# Designing a minibinder around a target tryptophan

A tryptophan, the second-to-last residue of the target chain, is the landmark of this site on the META domain-containing protein from Cruoricaptor ignavus. Every structure and outcome here is predicted by computation, and none is measured.

Target sequence: MHTAIFPIKFKRLAKIFTILSLITSTAFTKSCTSVPIEATKLSRQWFLVEFEHYPKDFFAKNKIQLDLSPAKNQPRFSAFDGCNQLYFNAKAKNRTTIKFTDFRTGTQFCSGSFGEEFLQFLRQAKTYKTEGHTLILYDGNGRAMKFVAADWD

Starting minibinder, 92 residues: DAEYERLREDFFMQAAVVDASNAEESMPRLERLGRQILEIFQRRARRGAGSGAAAAEARRRRRRFLNALNYVIDEVPDLSPELREIRDEVLQ

Here is the predicted structure of the unmutated complex.
Amino acid sequence: MHTAIFPIKFKRLAKIFTILSLITSTAFTKSCTSVPIEATKLSRQWFLVEFEHYPKDFFAKNKIQLDLSPAKNQPRFSAFDGCNQLYFNAKAKNRTTIKFTDFRTGTQFCSGSFGEEFLQFLRQAKTYKTEGHTLILYDGNGRAMKFVAADWD
Amino acid sequence: DAEYERLREDFFMQAAVVDASNAEESMPRLERLGRQILEIFQRRARRGAGSGAAAAEARRRRRRFLNALNYVIDEVPDLSPELREIRDEVLQ
């Protein structure tokens, strides 16, 4: 009967488990740091060019856009849904995560459902990818919006 | 400069969505908008570039316009002879 060996091994495993738990907790707090949009490659005007089943001419005709460029005398970022201006806050994390909050929208009557779909997608947006002149937003539900930079730099 | 910004937005939005499937319908609008932007560049060049920030802005606008023209020409090379002429005039 080796009860001393068993308690020692159990105490070592418990100490290791406790240390790992503390380290994990510390790592979680550090990984949640937000970055201002102005400090990212997102800080541009973006034209919508691909979303769902909509034909590309729909976006061009309706001037669908997402403006994450530095605001000129504006407290918020903006978008245009073809009918109404949208205003919101935006934050980015870890070069992959984006969140839009505090939406305010215009009240013009608009035909069709695109404006509601656009706003709903932005509310659900979770991740992004930039590559050159391209931005892709993802909602985490298998949907994506593809944008092209308005400035072409 | 509201005239330039309206034309830029319209041209760059249309250029961003152009491809072989819509080029025949889209090219006349791209050509018209491109000519209007070129006219603004030529008009301002005749008045002189100015100095400092104004000259830097003029160079930035010209570079961005060339980038959009090249994108459209690469996407639809057989349907873009007028855009190539516009590009050549901008490069002067």

On the target, Trp152 lies in a loop between Asp151 and Asp153. The site also includes strand residues Phe47, Val49 and Val148, a helix bearing Lys56, Phe59 and Ala60, and a loop with Lys63. The binder's helix 1 lies across these features, while its helix 3 meets the tryptophan loop. Each variant is built from and compared with the reference, the best design so far.

## 1. N67D

Say we engineer N67D into the binder. Gain, loss, or no real change in predicted binding?

Result: Loss. The starting design remains the reference.

Binder Asn67, in helix 3, hydrogen-bonds to the backbone of target Trp152. With aspartate there, no reliable bound arrangement emerges. Aspartate has a similar shape but lacks the amide's hydrogen-bond donor and brings negative charge to an acidic loop, either of which could explain the loss.

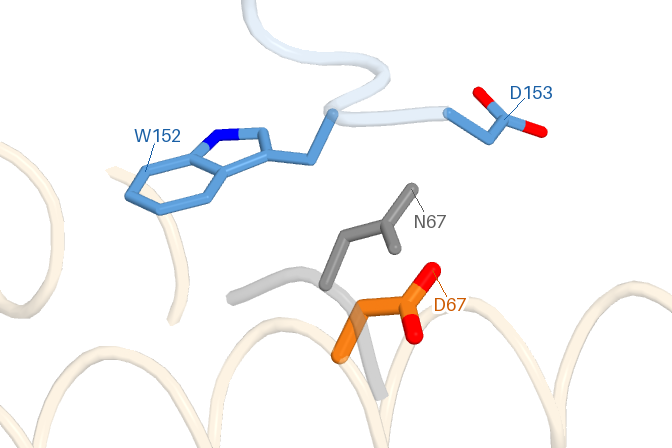
N67D beside target Trp152 and Asp153, with the old side chain gray, the new one orange and target residues blue. These views use one predicted model apiece and draw its polar contacts as dashes; the text follows the consensus of the predictions, so the two can differ.

## 2. R64G

Does R64G cost us anything in predicted binding?

Result: No, modelled binding improves. This variant becomes the reference.

Binder Arg64, in helix 3, forms a salt bridge with target Asp153 and a hydrogen bond to the Asp151 backbone. Glycine only grazes that loop, but helix 1 gains contacts: binder Phe12 meets target Asp151 and makes a backbone hydrogen bond to Trp152, and binder Ala16 reaches the same tryptophan. Removing the long side chain may let the loop settle against helix 1.

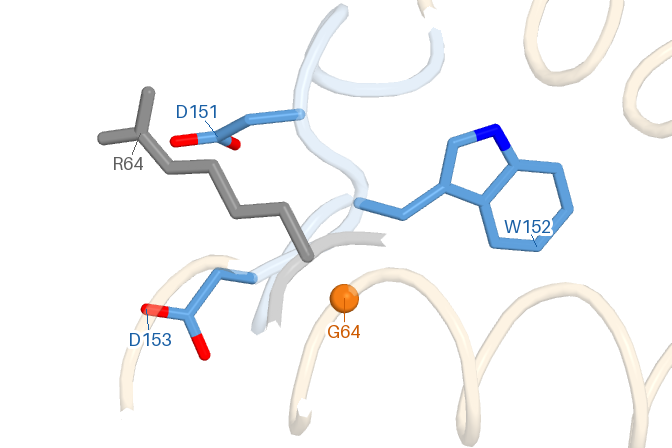
R64G with target Asp151, Trp152 and Asp153.

## 3. F12Y

How would you describe the predicted impact of F12Y on binding?

Result: Negative, most likely. The edit is dropped.

Like phenylalanine, tyrosine at this helix 1 position rests against target Asp151 and Trp152 and keeps the backbone hydrogen bond to Trp152. These contacts do not explain why the added hydroxyl is unfavorable.

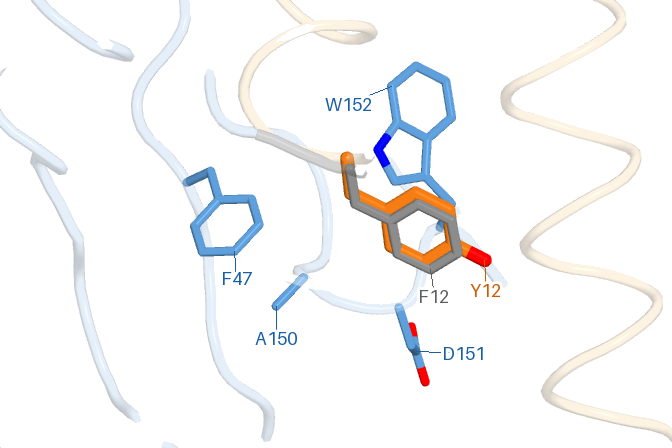
F12Y among target Phe47, Ala150, Asp151 and Trp152.

## 4. D19L, R60Q and A68D

Say we introduce D19L, R60Q and A68D together. Does predicted binding rise, fall or hold?

Result: It falls sharply. The reference is unchanged.

In the reference, binder loop residue Asp19 grazes target Lys56. In binder helix 3, Arg60 brushes target Asp153 and Ala68 sits against target Trp152. The variant cannot be placed with confidence. A carboxylate pressed against the tryptophan ring is a plausible cause, but the edits' effects cannot be separated.

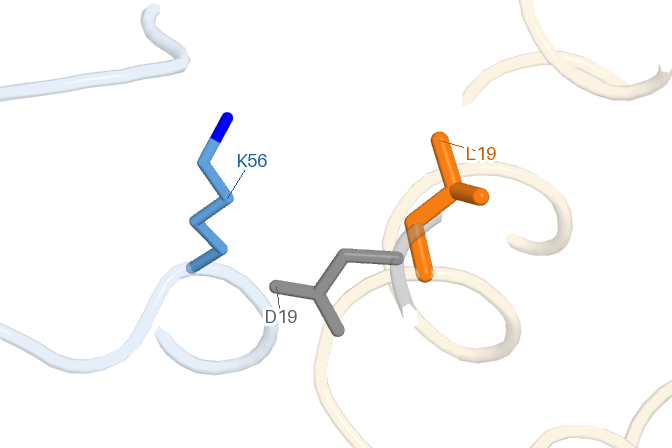
D19L near target Lys56, with the variant laid onto the earlier design's pose.

## 5. R63Y

Does R63Y cost us any predicted binding?

Result: Yes, the modelled loss is large. Arginine stays.

Binder Arg63, in helix 3, lies against target Asp153 and forms a salt bridge with it. Tyrosine leaves the binding geometry uncertain. It replaces a flexible, charged chain with a rigid ring, which may fit poorly beside the acidic end of the target.

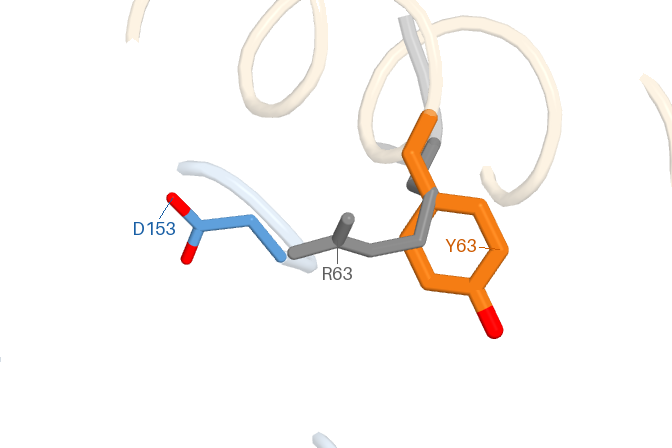
R63Y beside target Asp153.

## 6. F12N

What impact on binding would you expect from F12N?

Result: Negative, by prediction. Phenylalanine stays.

Binder Asn12 hydrogen-bonds to the backbone of target Ala150 but gives up phenylalanine's packing against Asp151 and Trp152. Binder Ala16 also loses the tryptophan, and binder Arg63 its salt bridge, although binder Asp19 gains one with target Lys56. A small amide probably cannot replace the broad surface of a ring.

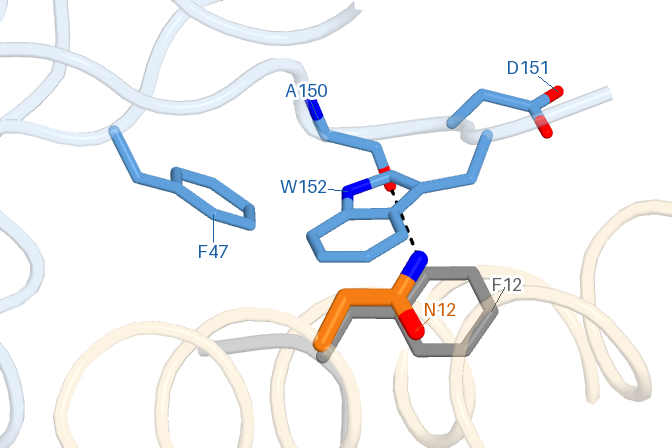
F12N with target Phe47, Ala150, Asp151 and Trp152.

## 7. M13S, R60Q and R63K

Suppose we make M13S, R60Q and R63K. Gain, loss, or no real change in modelled binding?

Result: A large loss. None of the edits is kept.

Binder Met13, in helix 1, nestles against target Phe47, Ala60 and Lys63, while both binder arginines lie near target Asp153. The variant has no dependable pose. Serine may be too short to fill methionine's place, though the helix 3 edits could contribute too.

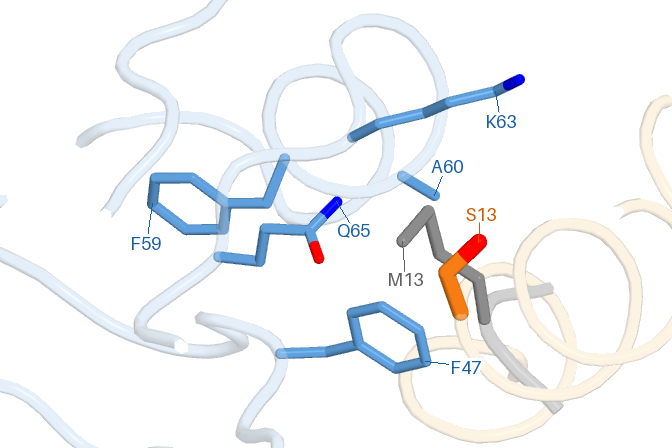
M13S with target Phe47, Phe59, Ala60, Lys63 and Gln65.

## 8. F12E, M13F and A16K

Do F12E, M13F and A16K cost us anything in predicted binding?

Result: Yes, a great deal. The reference stands.

These helix 1 positions supply nonpolar contacts: binder Phe12 and Ala16 with target Trp152, and binder Met13 with target Phe47. After the edits, the complex cannot be modelled reliably. Burying charged groups is costly because they must shed water, and a rigid ring may not fit where methionine does. No single edit can be blamed.

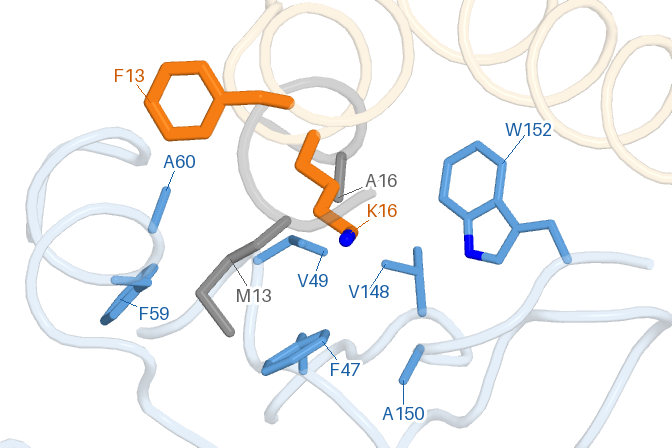
A16K and M13F amid target residues including Phe47, Val49, Val148 and Trp152.

## 9. F12Y, M13H and Y71H

How would you describe the combined impact of F12Y, M13H and Y71H on predicted binding?

Result: Positive, most likely. All three join R64G in the reference.

Binder His13 keeps methionine's partners, adds target Phe59 and Ile64, and hydrogen-bonds to the backbone of target Leu48. Binder Tyr12 and His71, the latter in helix 3, maintain contact with target Trp152. Binder Glu9 and Gln14 gain hydrogen bonds to target Gln45 and Asp57, respectively, while binder Arg63 loses its salt bridge.

Histidine's ability to both pack and hydrogen-bond may suit this spot, but it is not tested alone. Since F12Y is unfavorable by itself, its companions may either outweigh it or change its fit.

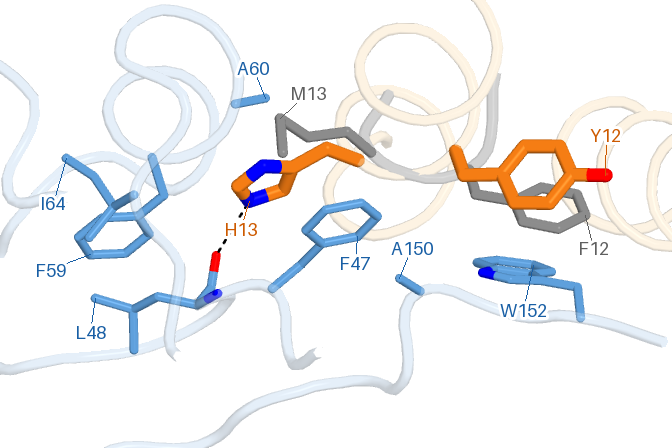
M13H and F12Y with target residues including Phe47, Leu48, Phe59 and Trp152.

## 10. A16G

Say we engineer in A16G. Gain, loss, or no real change in predicted binding?

Result: A large gain. The edit enters the reference.

Binder Ala16, in helix 1, contacts target Val148 and Trp152, whereas glycine hardly reaches them. Elsewhere, binder Tyr12 gains a hydrogen bond to target Asp151, binder Arg8 packs against that aspartate, and binder Val17 meets target Ala60 as binder Gln14 leaves it. Glycine usually destabilizes a helix, but losing the methyl group may let this one seat better.

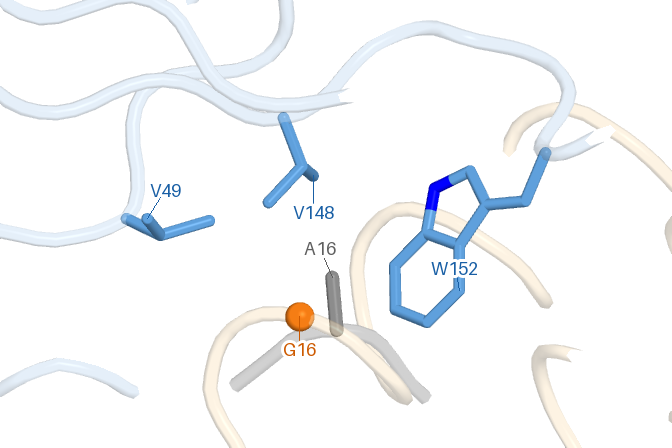
A16G facing target Val49, Val148 and Trp152.

## 11. D19V, R60L and A68V

Is there a predicted binding cost to D19V, R60L and A68V?

Result: Yes, a heavy one. The edits are discarded.

Binder Asp19 now forms a salt bridge with target Lys56, and binder Arg60 rests against target Asp153. Neither hydrophobic replacement holds a lasting contact. Binder Val68 still meets target Trp152, but binder Arg8 loses its hold on the tryptophan loop and Tyr12 loses target Phe47. New contacts from binder Ala20, Ala23 and Arg29 suggest a shifted pose, with no one edit isolated as the cause.

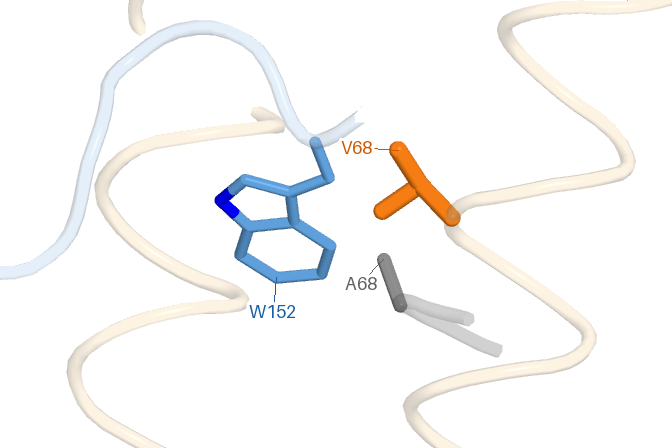
A68V against target Trp152.

## 12. D19A

How would you describe the predicted effect of D19A on binding?

Result: Strongly negative, most likely. Aspartate stays.

Alanine in this binder loop cannot form the salt bridge to target Lys56. Binder Ala20 and Ser21 pick up contacts, but binder Val17 loses target Ala60 and binder Ala68 loses target Trp152. The charge pair may position the wider interface, consistent with the poor showing of both earlier variants that replace Asp19.

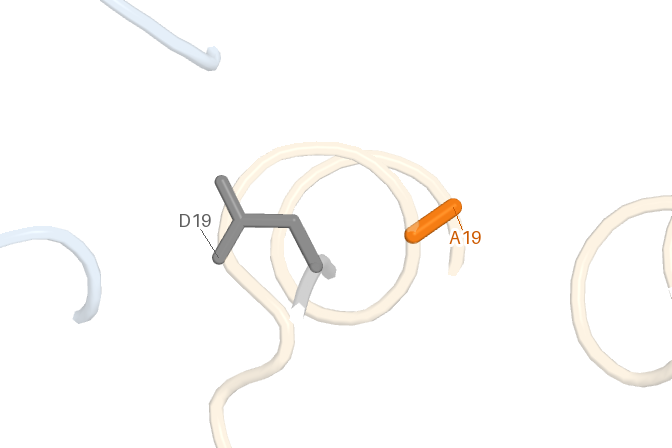
D19A, with the old binder laid onto the new pose.

## 13. D10N, A15S and N67S

Suppose we combine D10N, A15S and N67S. Does predicted binding rise, fall or hold?

Result: It roughly holds. The reference is retained.

In helix 1, binder Asn10 gives up aspartate's salt bridge with target Lys63, while binder Ser15 makes fuller contact with target Trp152 than alanine does. Binder Ser67 preserves the hydrogen bond to that tryptophan's backbone and also packs against the residue. The edits may each be mild, or their effects may cancel.

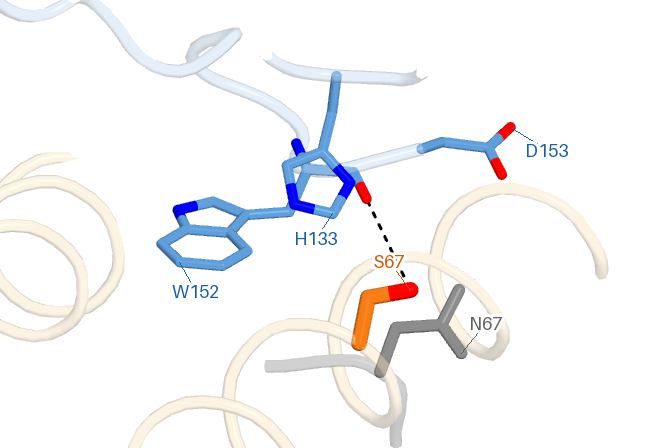
N67S with target His133, Trp152 and Asp153.

## 14. R63G

Does R63G cost us anything in modelled binding?

Result: No appreciable cost; predicted binding holds. The edit is not carried forward.

In this reference, binder Arg63 only brushes target Asp153, so little is lost when glycine makes no lasting contact. This suggests that tyrosine's bulk matters more than the missing charge in variant 5, although the two references differ.

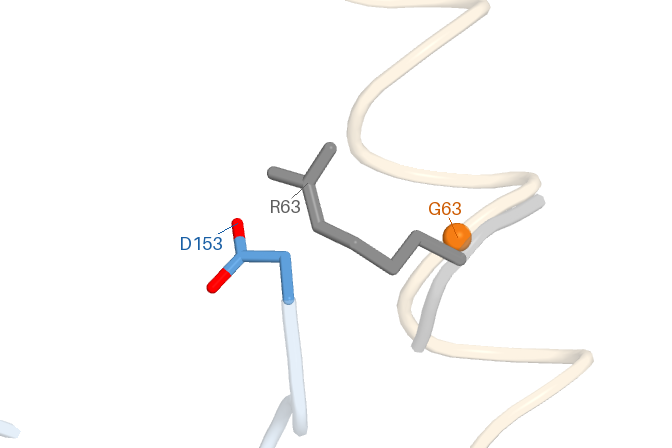
R63G near target Asp153.

## 15. E9F, Y12F and R61N

What impact on binding would you expect from E9F, Y12F and R61N?

Result: Strongly negative, by prediction. The reference stands.

In helix 1, binder Phe9 lies against target Phe47, Lys63 and Gln65 but lacks glutamate's hydrogen bond to Gln45. Binder Phe12 keeps tyrosine's packing but loses its hydrogen bond to target Asp151. In helix 3, binder Asn61 grazes that aspartate, where arginine has no lasting contact. The missing hydrogen bonds are a plausible explanation, though neither is tested separately.

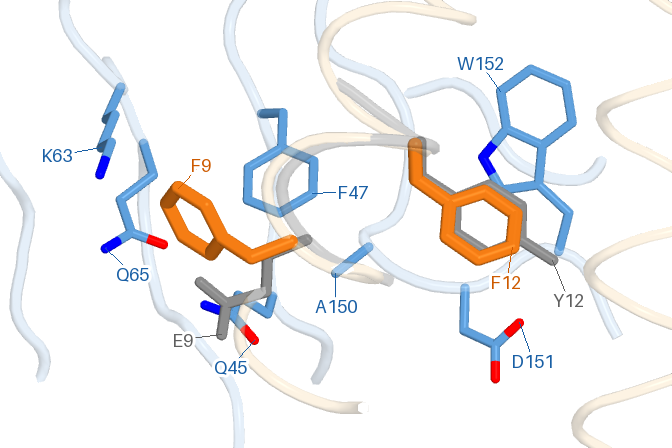
Y12F and E9F with target residues including Gln45, Phe47, Asp151 and Trp152.

## What this target wants

The best design is variant 10, which carries F12Y, M13H, A16G, R64G and Y71H. It is predicted to bind far better than the start, with a confidently modelled interface.

Final sequence: DAEYERLREDFYHQAGVVDASNAEESMPRLERLGRQILEIFQRRARRGAGSGAAAAEARRRRRGFLNALNHVIDEVPDLSPELREIRDEVLQ

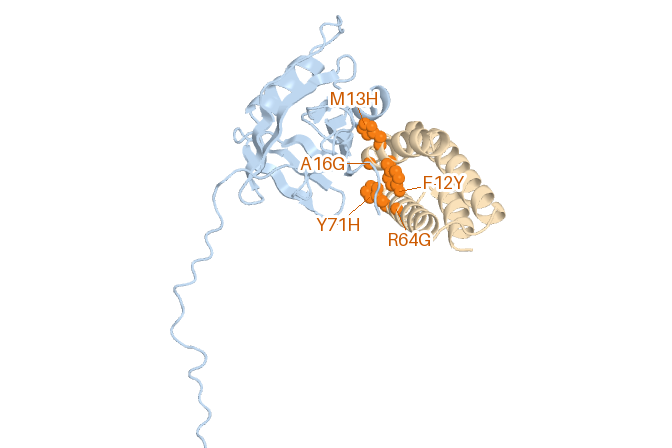
The final complex, with the target pale blue, the binder pale orange and side chains that differ from the start as orange spheres.

The predictions favor an interface carried by binder helix 1. They prefer an aromatic ring at position 12, against target Phe47 and Trp152, with tyrosine favored only alongside other edits. Histidine suits position 13, where it packs and bonds to the target backbone. The favored design also keeps binder Glu9 bonded to target Gln45 and, in the following loop, binder Asp19 paired with target Lys56.

Around target Trp152, the predictions favor leaving room, with glycine at binder positions 16 and 64. Binder Ala68 and His71 supply packing, and a neutral hydrogen-bonding side chain suits position 67. Binder position 63 tolerates glycine in the final design.

The predictions argue against aspartate at binder position 67, tyrosine at 63, asparagine at 12 and removal of the carboxylate at 19. Less certainly, since these edits come only in combinations, they also disfavor serine at 13 and charged side chains at 12, 16 or 68.